# Designing a minibinder against a zinc ribbon domain-containing protein

The target is a zinc ribbon domain-containing protein from Candidatus Rokubacteria bacterium.

Target sequence: MSHRERRRILICPASGHAVNDPVGPFCGDHGARMFSDCPACGSEWSRTRDPRGEKGTDFCAQCGNPAPWLSRTELIQWLKACVQATDLEPAKRRELQEALDRIAELAPDDTKTAAGWDRLRAVAPRVWELAKPVINVLIGEGVRKMLRL

Starting binder sequence: MSPREARRRFYELQDEILEAIDRRARSEEERHELTNAAYFAFREPARSFRRDPEGALRVLADYLELVQ

Predicted complex (target, then binder):
């Protein structure tokens, strides 16, 4: 053999664990259809070390798309942390935290979420641009259309 | 339904969802968006399948109806 064949590595979308040389396309633990390339951009998904074996990273290294094993709660908490890390006035950070809490309590397509998303974009445009891939996952299709995103 | 039958349907529904997305999508961009959403939709049914296979199947069947 003039070179080694590349090992196939698939990642379970339910847990993020990586499977070397999988027998089939479904995870043995969860039965979830596995992936190797970012579903949003097609780039190879990166892996990192974990005490229980290799795991996919929480975000695509190329486009920032969040991994499917991250819950809505985890993604909203991540977005709140992004707001908290800004140099905005404390009152504005608190306002955005409350808007995100209200969004978390509502269904993704509830039109009442639109005001909170619009406020985040207006008050924290740098957070909005950085977090756009996460916002795209969190925001319902109907609300996305309302905001012309 | 037997556990083996439930698992087979679970695999089939996920593939049917992805195939329906491939048929419906009008661009590569739309295909990526819909495929990404499907992987997020698979998460909870996959985590709960062993405890509640019928509930997991119902969630996927409902999702297939949405994307067809």
């Amino acid at each position: 053999m003039s070179h080694r064949e590349r090992r196939r590595i698939l990642i379970c979308p339910a847990s993020g664990h990586a499977v070397n040389d999988p027998v089939g396309p479904f995870c043995g633990d969860h039965g979830a259809r596995m992936f190797s390339d970012c579903p949003a951009c097609g780039s190879e998904w990166s892996r990192t070390r974990d005490p229980r074996g290799e795991k996919g990273t929480d975000f695509c290294a190329q486009c920032g798309n969040p991994a499917p094993w991250l819950s809505r709660t985890e993604l909203i908490q991540w977005l709140k942390a992004c707001v908290q890390a800004t140099d905005l006035e404390p009152a504005k950070r608190r306002e955005l935290q409350e808007a995100l809490d209200r969004i978390a309590e509502l269904a993704p397509d509830d039109t009442k979420t639109a005001a909170g998303w619009d406020r985040l974009r207006a008050v924290a445009p740098r957070v909005w641009e950085l977090a756009k891939p996460v916002i795209n996952v969190l925001i319902g299709e109907g609300v996305r259309k309302m905001l012309r995103l | 339904m037997s556990p083996r039958e439930a698992r087979r349907r679970f695999y089939e529904l996920q593939d049917e969802i992805l195939e329906a997305i491939d048929r419906r999508a009008r661009s590569e961009e739309e295909r990526h968006e819909l495929t990404n959403a499907a992987y997020f939709a698979f998460r909870e049914p996959a985590r709960s399948f062993r405890r509640d296979p019928e509930g997991a199947l119902r969630v996927l069947a409902d999702y297939l109806e949405l994307v067809q």

All structures and binding outcomes here are computed predictions, and none has been measured.

## 1. N36A+A46G

Q: Assume N36A+A46G is introduced into the binder. Is binding predicted to drop?

A: Yes, it is predicted to drop sharply, so the starting binder remains the working design. Both positions lie in binder helix 2. Ala36 still touches target Pro39 but lacks the hydrogen bond from Asn36 to target Asn65, while Gly46 only grazes target Ala32, which Ala46 rests against. Glycine also tends to destabilise helices, so either replacement could be responsible.

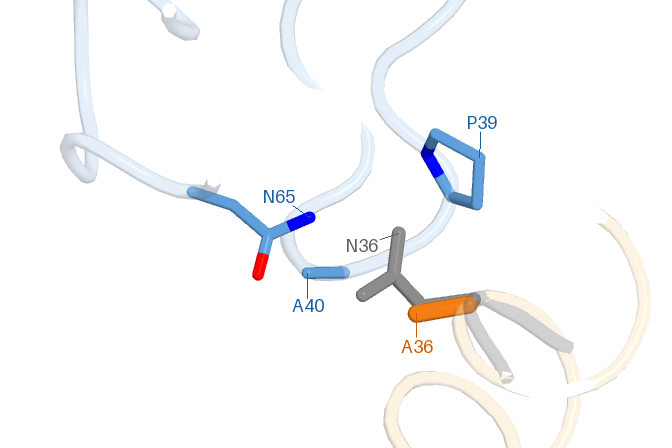
N36A, with the old side chain in gray, the new one in orange, and target Pro39, Ala40 and Asn65 in blue. Throughout, dashed lines are the polar contacts of just the one model drawn; only those that persist from model to model count as bonds in the text.

## 2. Q14M

Q: Would Q14M strengthen the binder's grip on the target?

A: No, the predicted grip is much weaker. In binder helix 1, Gln14 hydrogen-bonds to the backbone of target Gly31 and Arg33. Methionine keeps the packing against target Phe26 and Ala32 but loses those bonds, suggesting that this site needs the amide as well as the bulk.

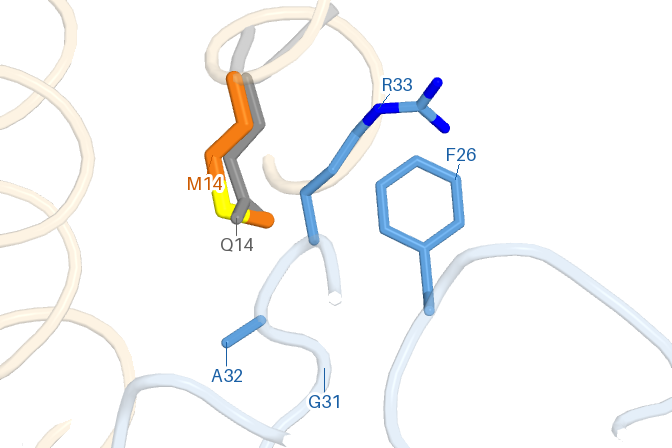
Q14M beside target Phe26, Gly31, Ala32 and Arg33.

## 3. Q14L+A46P

Q: How would you characterise the effect of Q14L+A46P on binding?

A: Very unfavourable: predicted binding suffers badly. The binder cannot be placed reliably, so any explanation rests on chemistry. Leucine cannot reproduce the side-chain hydrogen bonds of binder Gln14, and proline may distort binder helix 2.

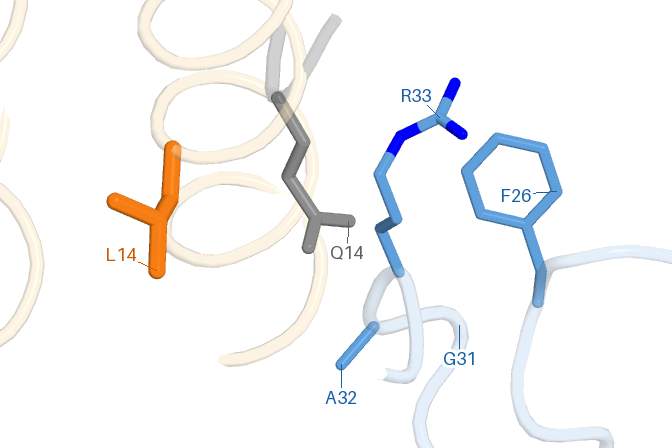
Q14L with target Phe26, Gly31, Ala32 and Arg33.

## 4. F10Y

Q: How would you describe the impact of F10Y on binding?

A: Negative, according to the prediction. Like Phe10, Tyr10 in binder helix 1 lies against target Gly31, and it adds a hydrogen bond to the backbone of target His30. However, binder Ala46 loses contact with target Ala32. Accommodating the hydroxyl may cost more than the new bond returns.

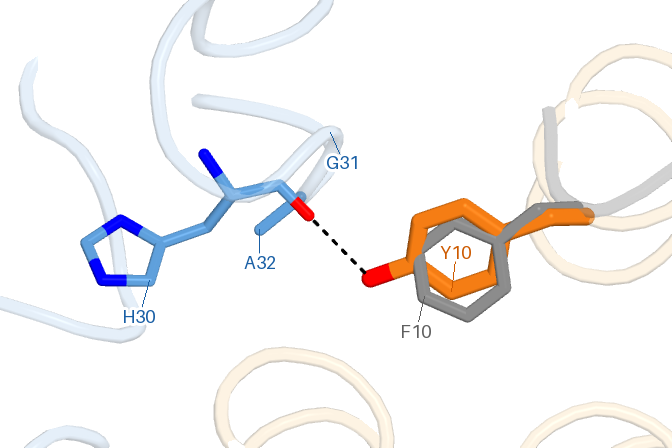
F10Y near target His30, Gly31 and Ala32.

## 5. F49L

Q: Suppose F49L is introduced. What happens to binding?

A: It is expected to weaken greatly. Phe49 in binder helix 2 has no consistent contact with the target, and Leu49 only brushes target His30. Binder Arg50 loses its hydrogen bond to the backbone of target Asp29, but the contacts do not clearly explain so large a decline.

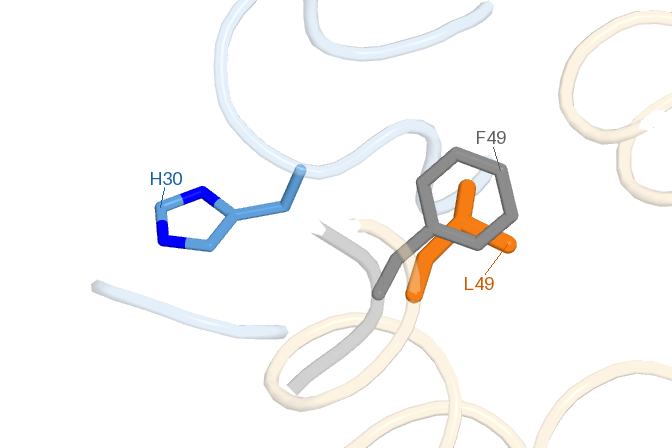
F49L near target His30.

## 6. F40V

Q: If F40V is introduced, is binding predicted to drop?

A: Yes, a steep drop is predicted. Phe40 in binder helix 2 sits against a hydrophobic patch formed by target Pro66, Ala67, Pro68 and Val137. The variant yields no trustworthy bound arrangement, plausibly because valine is too short to cover that patch.

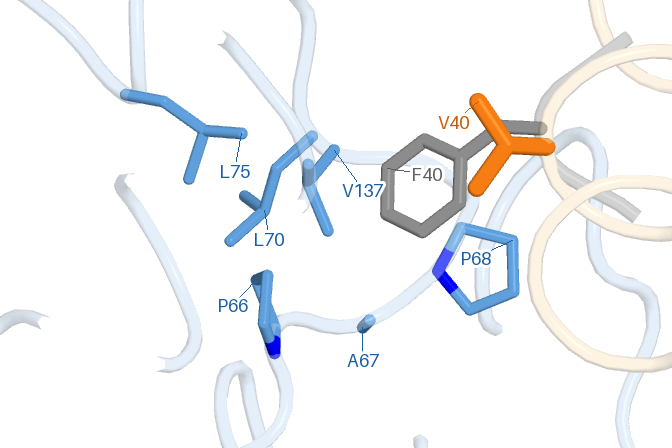
F40V with target Pro66, Ala67, Pro68 and Val137.

## 7. R43A

Q: Would R43A tighten the binder's hold on the target?

A: Yes, it greatly strengthens predicted binding, and R43A enters the working design. Arg43 in binder helix 2 touches target Trp69 and Ser71 and hydrogen-bonds to the Trp69 backbone. Ala43 merely skims target Pro13, Ala14 and Pro68, while binder Ala46 gains contact with target His30. Removing a long, charged side chain may let the helix settle more comfortably, outweighing the lost bond.

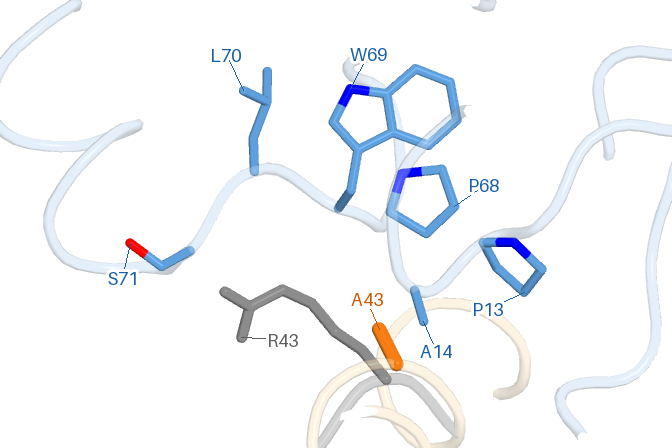
R43A among target Pro13, Ala14, Pro68, Trp69 and Ser71.

## 8. A43K

Q: What is the effect of A43K on binding?

A: Strongly unfavourable: modelled binding suffers, and binder Ala43 stays. Lysine reaches beyond alanine's light contacts to touch target Trp69 and hydrogen-bond to the backbone of target Pro68 and Leu70. As with arginine, such bonds apparently fail to repay the cost of fitting a long, charged residue here.

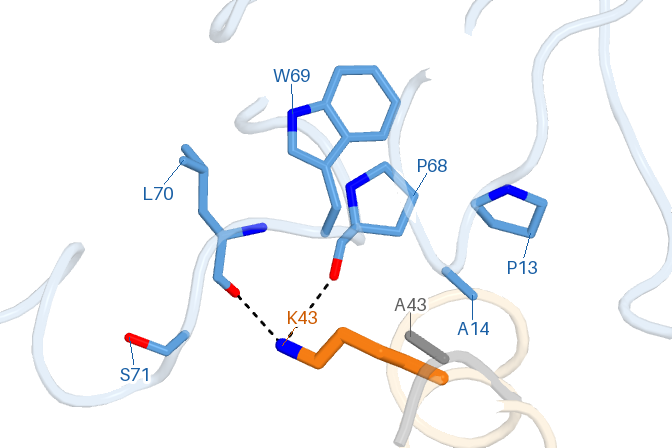
A43K beside target Pro68, Trp69 and Leu70.

## 9. F10L+E33A

Q: What impact would you expect F10L+E33A to have?

A: A positive one: predicted binding improves, and both replacements join R43A in the working design. Binder Leu10 keeps phenylalanine's contact with target Gly31, while Ala33 in binder helix 2 gives up the salt bridge from Glu33 to target Arg144. Binder Gln14, Asp15 and Ala37 gain packing against target Arg33, Phe26 and Pro133, respectively. Both helices may sit better, though neither replacement can be credited alone.

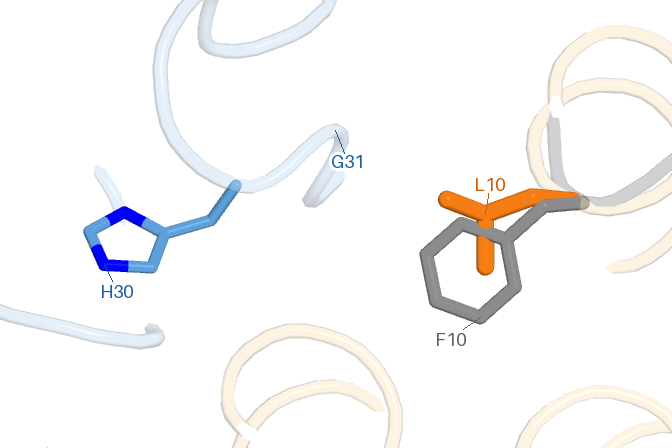
F10L next to target His30 and Gly31.

## 10. F40V+R47A

Q: Suppose the binder receives F40V+R47A. What happens to its binding?

A: It is predicted to weaken. Binder Phe40 now touches target Pro66, Ala67, Pro68, Leu75, Pro133, Val134 and Val137, of which valine retains only Val137. Further along the same helix, Ala47 loses the hydrogen bond from Arg47 to the backbone of target Ala14. Variant 6 points to F40V as a likely cause, but the share of R47A is unknown.

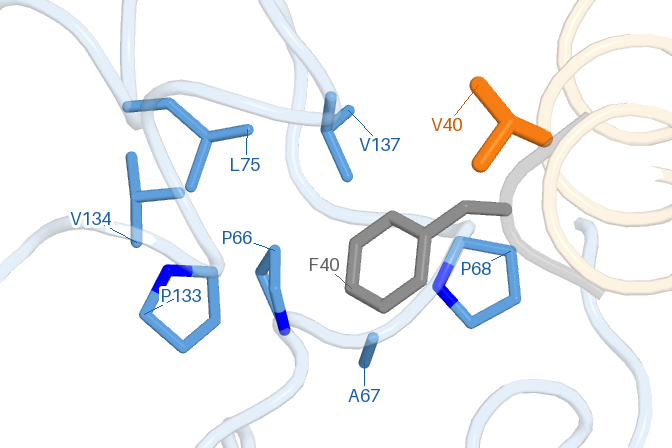
F40V with target Pro66, Pro68, Leu75, Pro133, Val134 and Val137.

## 11. Y11L

Q: Assume Y11L is introduced. Is binding predicted to drop?

A: No, it is predicted to stay about level, and the working design keeps Tyr11. In binder helix 1, leucine meets target Phe26 and Gly31 as tyrosine does. Hydrophobic contact seems sufficient here, without the ring or hydroxyl.

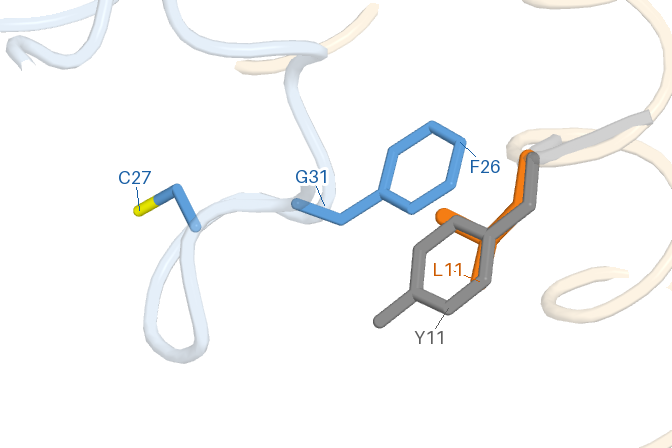
Y11L beside target Phe26, Cys27 and Gly31.

## 12. D15E

Q: Would D15E strengthen the grip on the target?

A: No, predicted binding stays roughly where it is, so Asp15 remains in binder helix 1. Both acids touch target Phe26 and form a salt bridge with target Arg33. The extra methylene appears to fit without adding anything useful.

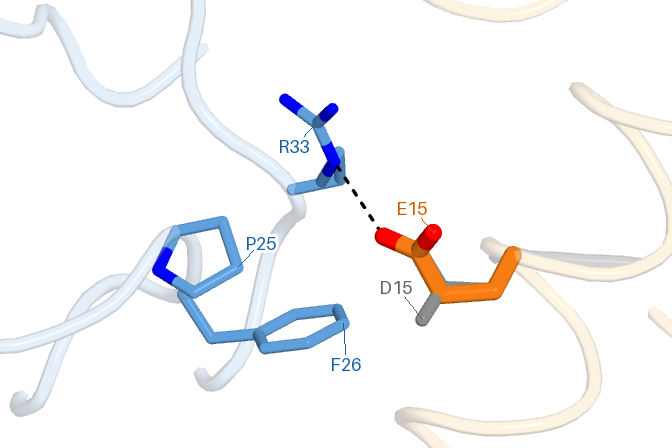
D15E near target Pro25, Phe26 and Arg33.

## 13. A37Y+F42Y

Q: How would you characterise the effect of A37Y+F42Y?

A: Very unfavourable: computed binding falls far below that of the working design. In binder helix 2, Ala37 rests on target Pro133 and Phe42 on target Arg33, whereas the tyrosines only graze target Val137 and Arg33, respectively. Binder Gln14 and Tyr39 also lose packing against that arginine. Added bulk at either position may disturb the wider fit.

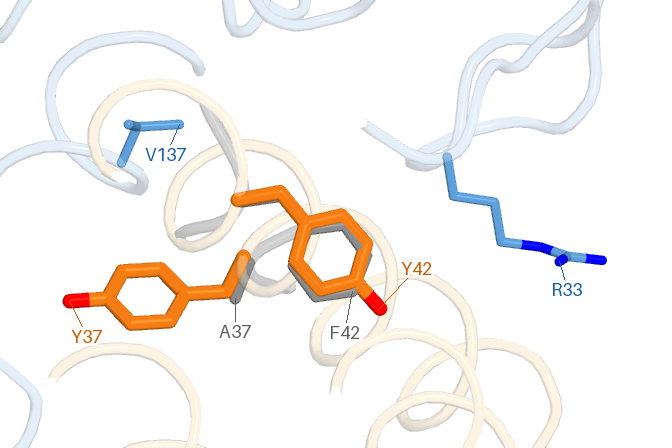
A37Y+F42Y with target Arg33 and Val137.

## 14. N36G+Y39I

Q: How would you describe the impact of N36G+Y39I?

A: Negative: binding is predicted to decline. Binder Gly36 lacks asparagine's hydrogen bond to target Asn65. One helical turn away, Ile39 keeps tyrosine's contacts with target Arg33 and Phe35 but loses target Pro13, Met34 and Pro39, including a hydrogen bond to the Met34 backbone. Binder Phe40 finds additional contacts, apparently without making up for the combined losses.

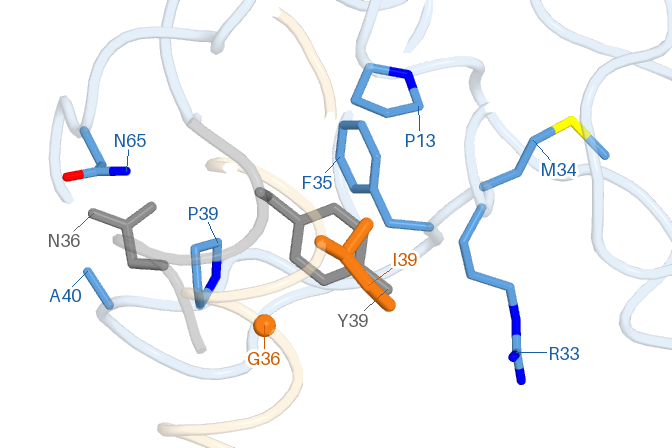
N36G+Y39I among target Pro13, Arg33, Met34, Phe35, Pro39 and Asn65.

## 15. D15S

Q: Suppose D15S is introduced. What happens to binding?

A: Little change is predicted, and binder Asp15 is retained. Serine loses the salt bridge to target Arg33 and scarcely reaches target Phe26. Since aspartate, glutamate and serine fare alike, this charge pair probably contributes little overall.

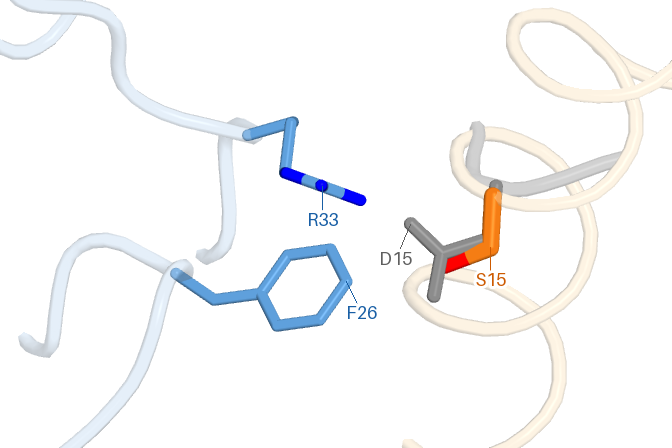
D15S beside target Phe26 and Arg33.

## 16. A46E+D62F

Q: With A46E+D62F in place, is binding predicted to drop?

A: Yes, the predicted drop is large. Binder Glu46 keeps alanine's contacts with target His30 and Ala32 and adds target Gly31, but binder Arg47 trades its bond to the backbone of target Ala14 for one to target Pro68. Binder Tyr39 and Phe40 each lose some packing. Glutamate may crowd the target loop, although D62F, with no steady target contact before or after, could act through binder helix 3.

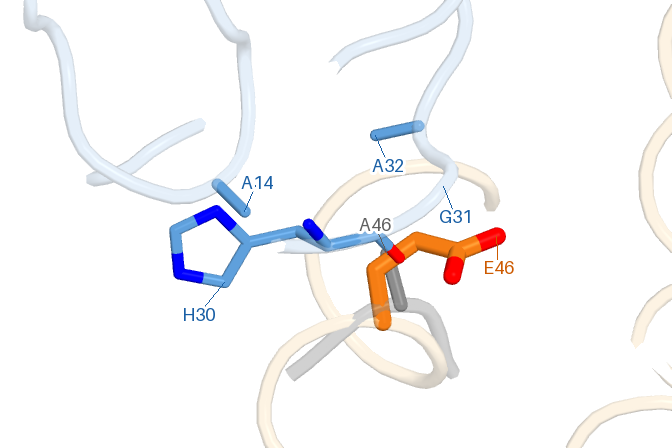
A46E with target Ala14, His30, Gly31 and Ala32.

## 17. A37S+Y39K

Q: Would A37S+Y39K give the binder a firmer grip?

A: No, the modelled grip is far weaker, and no dependable bound structure emerges. Lysine puts a charge where binder Tyr39 spreads its ring across target Pro13, Arg33, Met34, Phe35 and Pro39. Serine adds polarity where binder Ala37 meets target Pro133. Losing the ring is a plausible cause, but the pair cannot be separated.

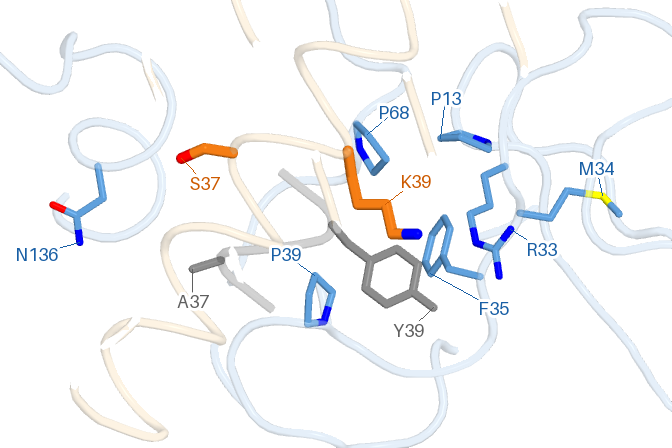
A37S+Y39K with target Pro13, Arg33, Met34, Phe35 and Pro39.

## 18. A43I

Q: What is the effect of A43I on binding?

A: Unfavourable: predicted binding suffers, so alanine stays. Binder Ile43 keeps alanine's contact with target Pro68 and adds target Pro13, but binder Tyr39 loses its packing against target Met34. Together with the arginine and lysine results, this suggests that bulk is costly here even without a charge.

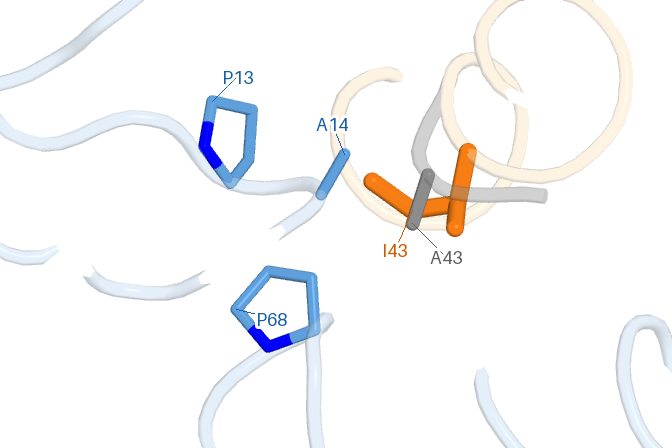
A43I near target Pro13, Ala14 and Pro68.

## What this target wants from a binder

The best design overall carries F10L+E33A+R43A and is predicted to bind far better than the start, with a confidently modelled interface.

Final binder sequence: MSPREARRRLYELQDEILEAIDRRARSEEERHALTNAAYFAFAEPARSFRRDPEGALRVLADYLELVQ

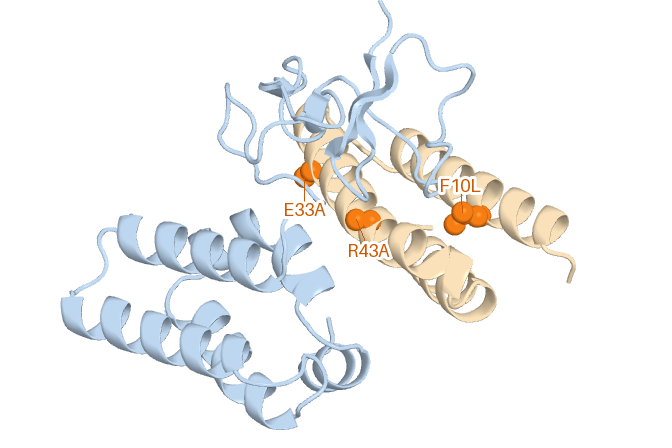
The final complex, with the target in pale blue, the binder in pale orange and the F10L+E33A+R43A side chains as orange spheres.

On binder helix 1, the predictions favour Gln14, whose amide bonds to the target backbone at Gly31 and Arg33. Its neighbours are more forgiving: position 11 accepts tyrosine or leucine, and position 15 accepts aspartate, glutamate or serine. Binder Leu10 is favoured together with Ala33 on helix 2, although neither is tested alone.

On binder helix 2, the predictions most clearly favour a large hydrophobic ring at position 40, covering the target patch around Pro68 and Val137, and a small alanine at position 43. They also support keeping binder Phe49, despite its lack of steady target contact. Paired replacements give less direct support for the binder's aromatic Tyr39 and Phe42, hydrogen-bonding Asn36 and Arg47, and small Ala37 and Ala46.

In the binder, the predictions argue against hydrophobic substitutes for Gln14, tyrosine at position 10, valine at 40, and bulky or charged residues at 43. Glycine, proline and glutamate at 46 are also suspect, though each appears only in a pair. Overall, they favour keeping the polar and aromatic anchors and leaving the nearby alanines small, even where a larger side chain offers another hydrogen bond.